The target is a Flavobacterium protein annotated as containing a class II aldolase/adducin N-terminal domain. The site is a mostly helical surface with adjoining loops, and the binder is a 76-residue minibinder. All structures and binding changes here come from a computational model, and none is measured.

Target sequence: MYNLHYHIYQLPQPDIHKKGWYSFCLFNDTSGKSALLLLDASSVEIPKGLNEGIVFSVQEDQLPNQVKESLKKYPLFYQNGHGPFVLGAAQQSDVKKLFEKIGSQINTSYIYKDYLLANFALQLIHFGIKHFVLANAL

Starting binder: PSEEKVEKIVKEFLDLAKEKYGVEFSEDVKKKLRKIASDMKDELDDIEMYFFVNQQLSKYTDNGEYIEKVLYELVN

The starting binder, which the model cannot place reliably on the target, is the first working design. Mutations always refer to the binder.

The first candidate, E48R/V75A, is predicted to bind more weakly. It reverses a charge in helix 3 and trims a side chain in helix 4. Neither version docks convincingly, so no contacts explain the loss.

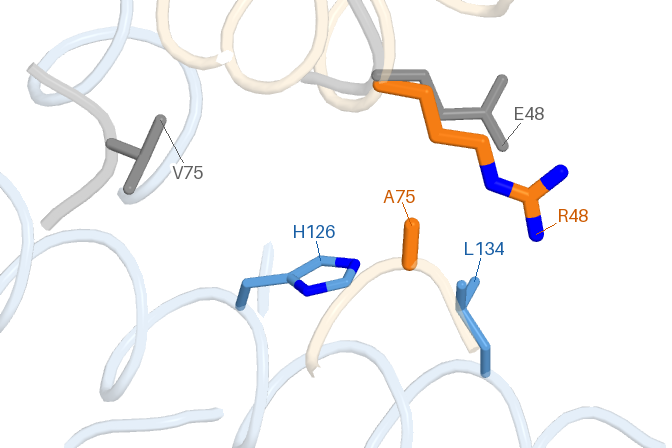
E48R/V75A near target H126 and L134, with the old binder laid onto the new pose; old side chains are gray, new ones orange and target residues blue. These views use one predicted model apiece and draw its polar contacts as dashes; only those that persist from model to model count as bonds in the text.

Introducing F51Y/F52N/K59P lowers the predicted affinity. Both helix 3 phenylalanines become more polar and the following loop gains a proline, but the placement stays uncertain.

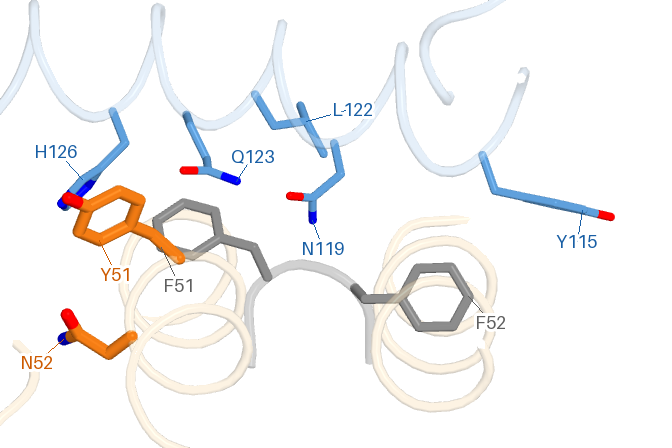
F51Y/F52N with target Y115, L122 and H126.

E48L is expected to weaken binding. A hydrophobic side chain replaces the acid, again without a dependable binding mode to interpret.

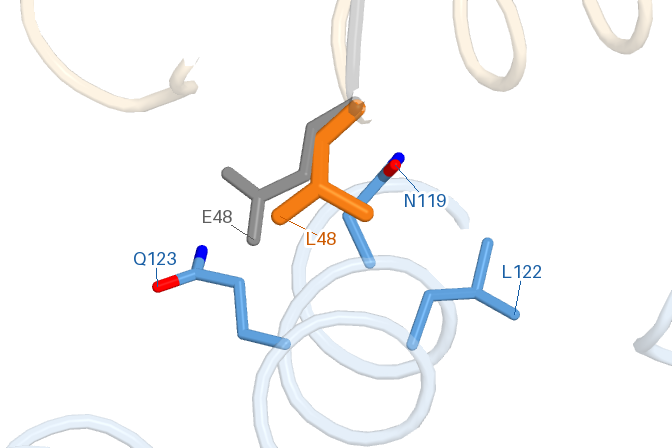
E48L with target N119, L122 and Q123, the old binder laid onto the new pose.

Given E48N, predicted binding drops. A shorter, neutral amide does not settle the binder either, so the starting sequence remains the working design.

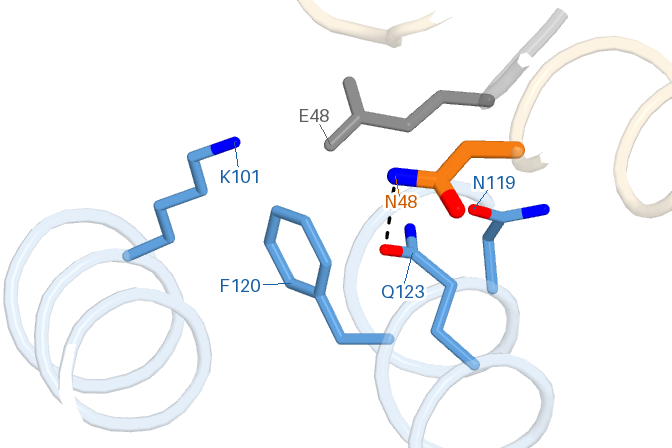
E48N with target K101, N119 and Q123.

With E48D/Y66D/E68R, the modelled interaction gains strength, and this becomes the working design. The binder now has a credible position. Its D48 forms a salt bridge with target K101, a backbone hydrogen bond to N119 and a hydrogen bond to Q123. In helix 4, R68 rests against target Y74 and hydrogen-bonds to it, while D66 makes no lasting contact. A short acid plausibly suits the lysine and amides around position 48, though the three mutations share the credit.

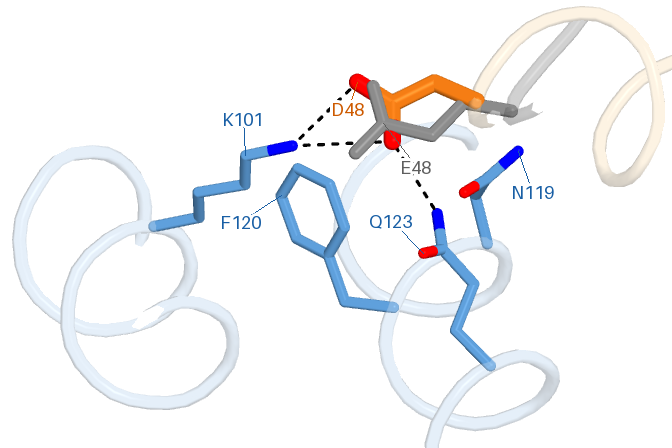
E48D with target K101, N119 and Q123.

The Y72T variant is predicted to bind more weakly. The helix 4 tyrosine lies against target H126, K130 and L134, and with threonine the placement becomes uncertain. At this stage the binder may depend on that ring's broad surface.

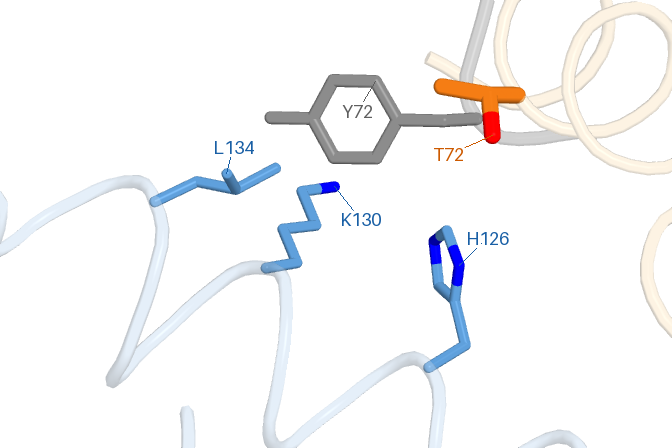
Y72T with target H126, K130 and L134.

Introducing L44Y/E65S/N76Q decreases the computed affinity. Beforehand, loop residue L44 touches target L116, helix 4's E65 hydrogen-bonds to target S70 and Y74, and terminal N76 to target H126 and K130. The variant has no reliable docking, and the blame cannot be divided.

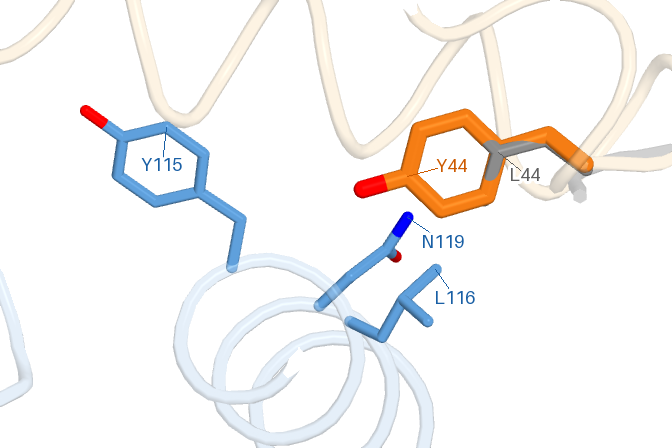
L44Y with target Y115, L116 and N119.

N54F is expected to improve binding greatly, and it is carried forward. The helix 3 asparagine has no steady partner, whereas phenylalanine nestles against target V67 and L122, probably covering hydrophobic surface that was going unused. Nearby polar contacts rearrange. Binder K59 reaches target Y115, E65 trades its hydrogen bond to target Y74 for a salt bridge with K73, and R68 moves its bond from target Y74 to S70. Binder T61 loses its backbone bond to target Q66.

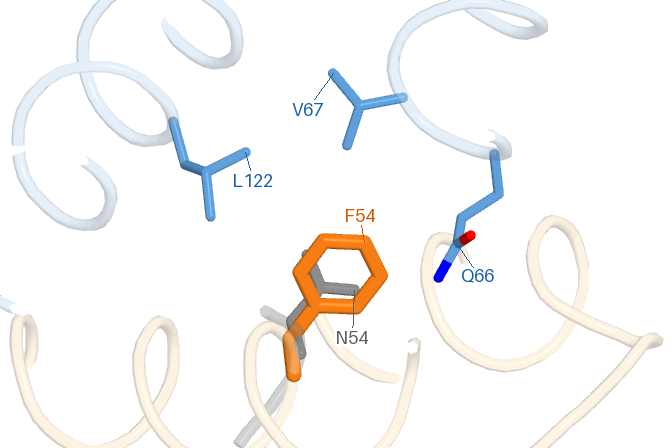
N54F with target Q66, V67 and L122.

Given M40L/F52Y/Q55A, predicted binding drops sharply. In helix 2, M40 spans target Y112, Y115 and L116, while leucine meets Y110 and Y112 instead. Binder Y52 keeps the phenylalanine's contact with target Y115. Alanine at 55 gives up the glutamine's hydrogen bond to the target Y115 backbone and only grazes L122. The new polar contacts of binder K59, E65 and R68 also vanish. A looser hold around target Y115 may contribute, even though binder Q56 now touches it.

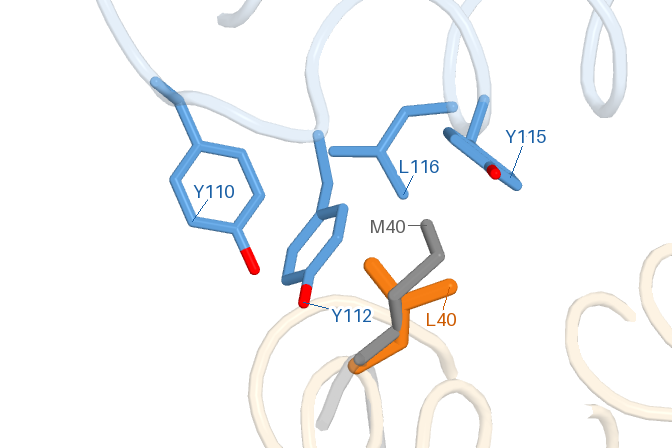
M40L with target Y110, Y112, Y115 and L116.

With D48E, the modelled interaction loses much of its strength. Glutamate keeps the salt bridge to target K101 and the backbone bond to N119, but misses Q123. Binder D39, M40 and E43 in helix 2 lose contacts with target Y112, Y115 and L116 respectively, while T61 and R68 regain earlier ones. The charge is unchanged, so the extra methylene probably disturbs how the binder sits.

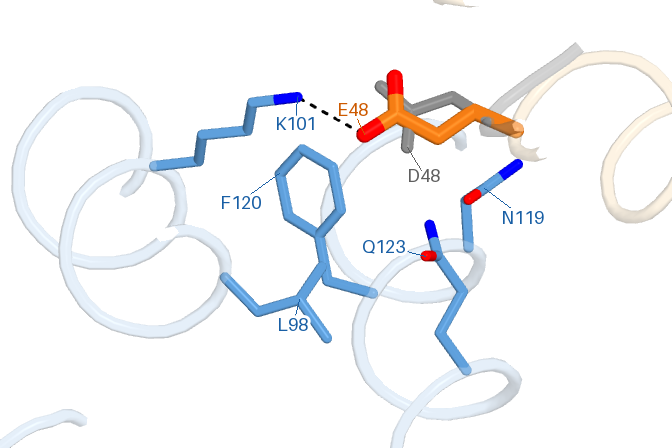
D48E with target K101, N119 and Q123.

On its own, the L44Y variant is predicted to bind more weakly. Both side chains touch target L116, so the contacts do not explain the difference.

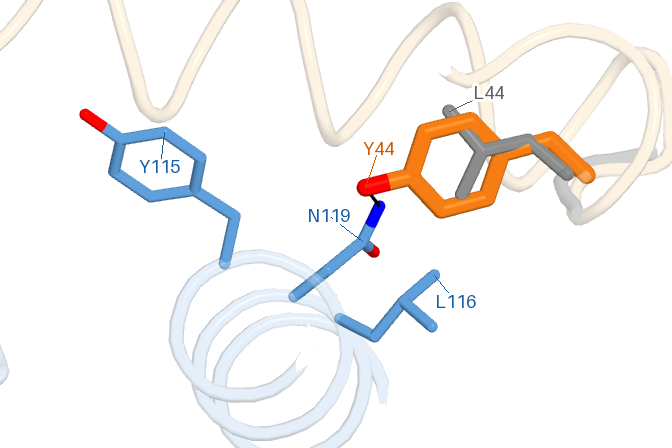
L44Y with target Y115, L116 and N119.

Introducing F51I/F52M/R68A greatly reduces the predicted affinity. Binder F51 lies along target L122, Q123 and H126, F52 meets target Y115, and R68 hydrogen-bonds to target S70. Without both rings and the arginine, the model cannot position the binder, perhaps because aliphatic side chains cover this face less well.

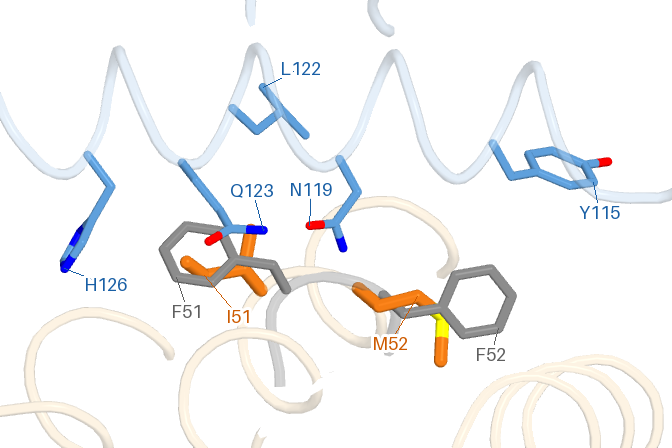
F51I/F52M with target Y115, L122, Q123 and H126.

I36W/F52Y is expected to weaken binding severely. Helix 2's I36 sits against target Y112 and Y115, and F52 shares the latter. The variant's placement is unreliable. Enlarging both could crowd those tyrosines, though neither mutation is tested alone.

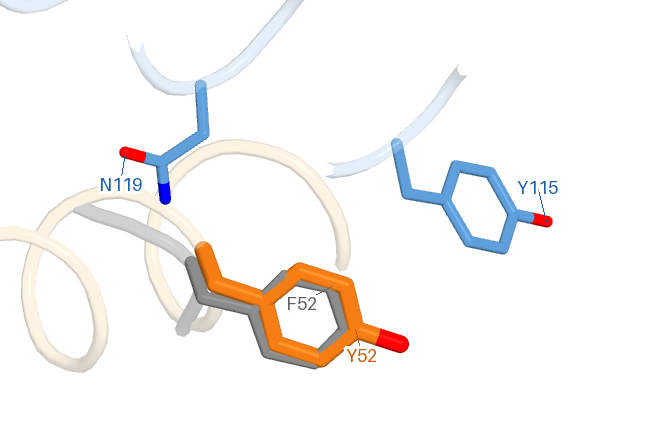
F52Y with target Y115 and N119, the variant laid onto the earlier design's pose.

Given D48R/F52D, computed binding falls steeply, and no clear docking remains. Arginine would put a positive charge beside target K101, and aspartate would replace a ring against target Y115 with an acid. Either could be costly.

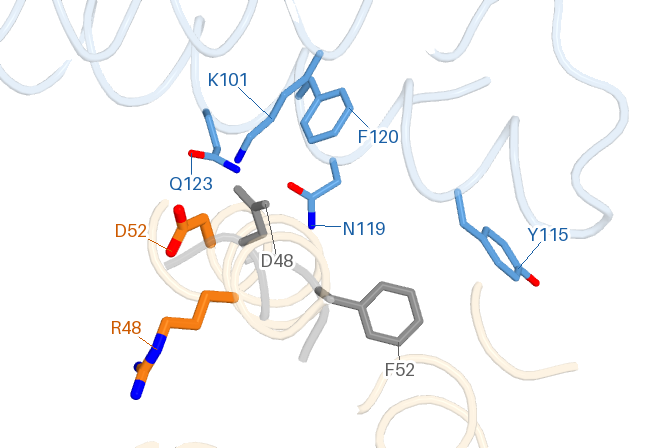
D48R/F52D with target K101, Y115 and Q123, the variant laid onto the earlier design's pose.

With E43H/D48E/S58V, the predicted interaction is far weaker. Binder E43 ordinarily hydrogen-bonds to target Q105 and leans on Y110 and L116, while S58 in helix 3 touches target P64 and hydrogen-bonds to Q66. The variant has no trustworthy placement. D48E already does heavy damage alone, so this says little about its companions.

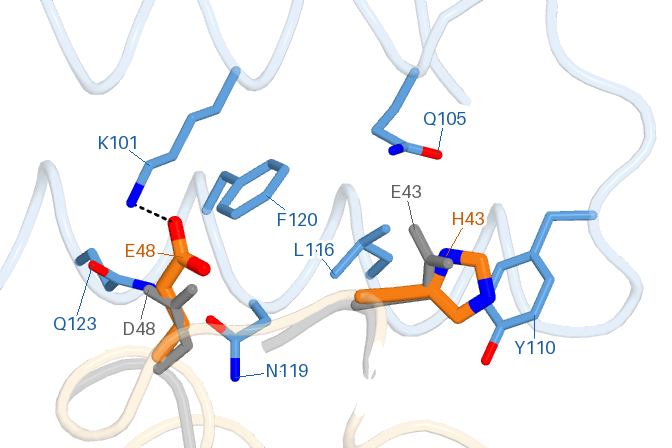
D48E/E43H with target K101, Q105, Y110 and Q123.

The E43K/Q56D/R68L variant is predicted to bind much more weakly. Lysine at 43 still touches target Y110 and L116 but loses the hydrogen bond to Q105. Leucine at 68 cannot replace arginine's bond to target S70, and position 56 only brushes target Y115 with either side chain. Binder N76 also loses a bond to target K130, and Q55 gains contact with target Y115 as I36 loses it. The missing hydrogen bonds are a plausible cause.

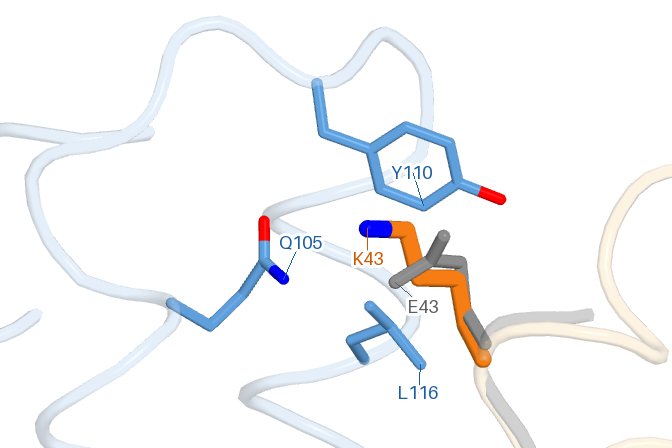
E43K with target Q105, Y110 and L116.

Introducing M40S/Q55H/Y72L cuts the predicted affinity sharply and leaves the docking uncertain. Serine is too small to span M40's hydrophobic patch, histidine may not reproduce Q55's bond to the target Y115 backbone, and leucine removes the ring beside target H126. Their separate effects are unknown.

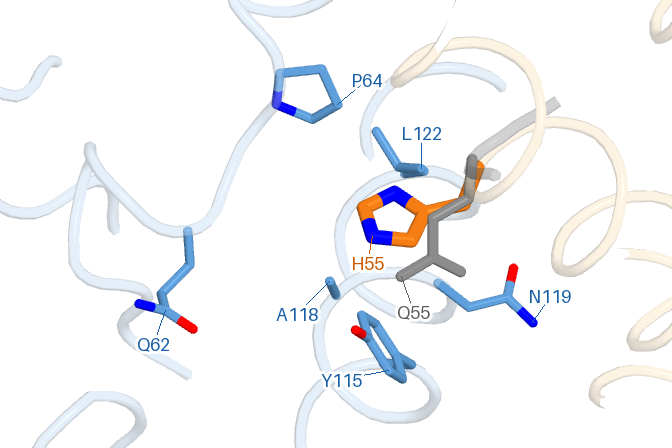
Q55H with target Y115, N119 and L122.

S58V/Y72T is expected to improve binding, and both mutations are kept. Like serine, V58 touches target P64, now with a backbone hydrogen bond to Q66, and its nonpolar side chain may suit the proline better. T72 retains the contact with target H126. Binder E65 and R68 return to target Y74, giving up their links to K73 and S70 respectively, and K59 releases target Y115. Y72T alone was unfavorable before N54F, so either valine compensates or the surrounding interface now tolerates threonine.

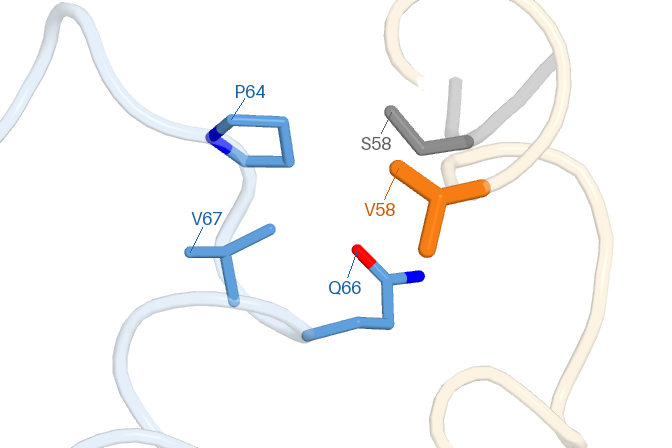
S58V with target P64, Q66 and V67.

This last candidate is the best overall. It carries E48D/N54F/S58V/Y66D/E68R/Y72T, has a confidently modelled interface and is predicted to bind far better than the start.

Final binder: PSEEKVEKIVKEFLDLAKEKYGVEFSEDVKKKLRKIASDMKDELDDIDMYFFVFQQLVKYTDNGEDIRKVLTELVN

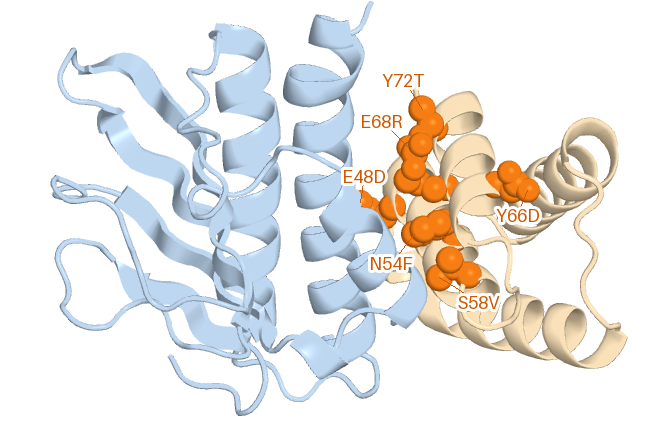
The final complex, with the target pale blue, the binder pale orange and side chains that differ from the start as orange spheres.

For this target, the predictions favor a short acid at binder position 48, facing target K101 and Q123, and a large hydrophobic ring at 54 against target V67 and L122. These have the clearest support from single mutations, along with leucine over tyrosine at 44.

The evidence elsewhere comes mostly from combined changes. It favors keeping binder I36, M40 and F52 as hydrophobic partners for target Y115, F51 along target L122 and H126, and Q55 to bond with the target Y115 backbone. It also supports glutamate at 43, hydrogen-bonding side chains at 65 and 68 near target S70 and Y74, and valine at 58 paired with threonine at 72.

The predictions argue against lengthening, neutralizing or reversing the acid at 48, and against combinations that replace the helix 3 phenylalanines or strip out the hydrogen bonds around them.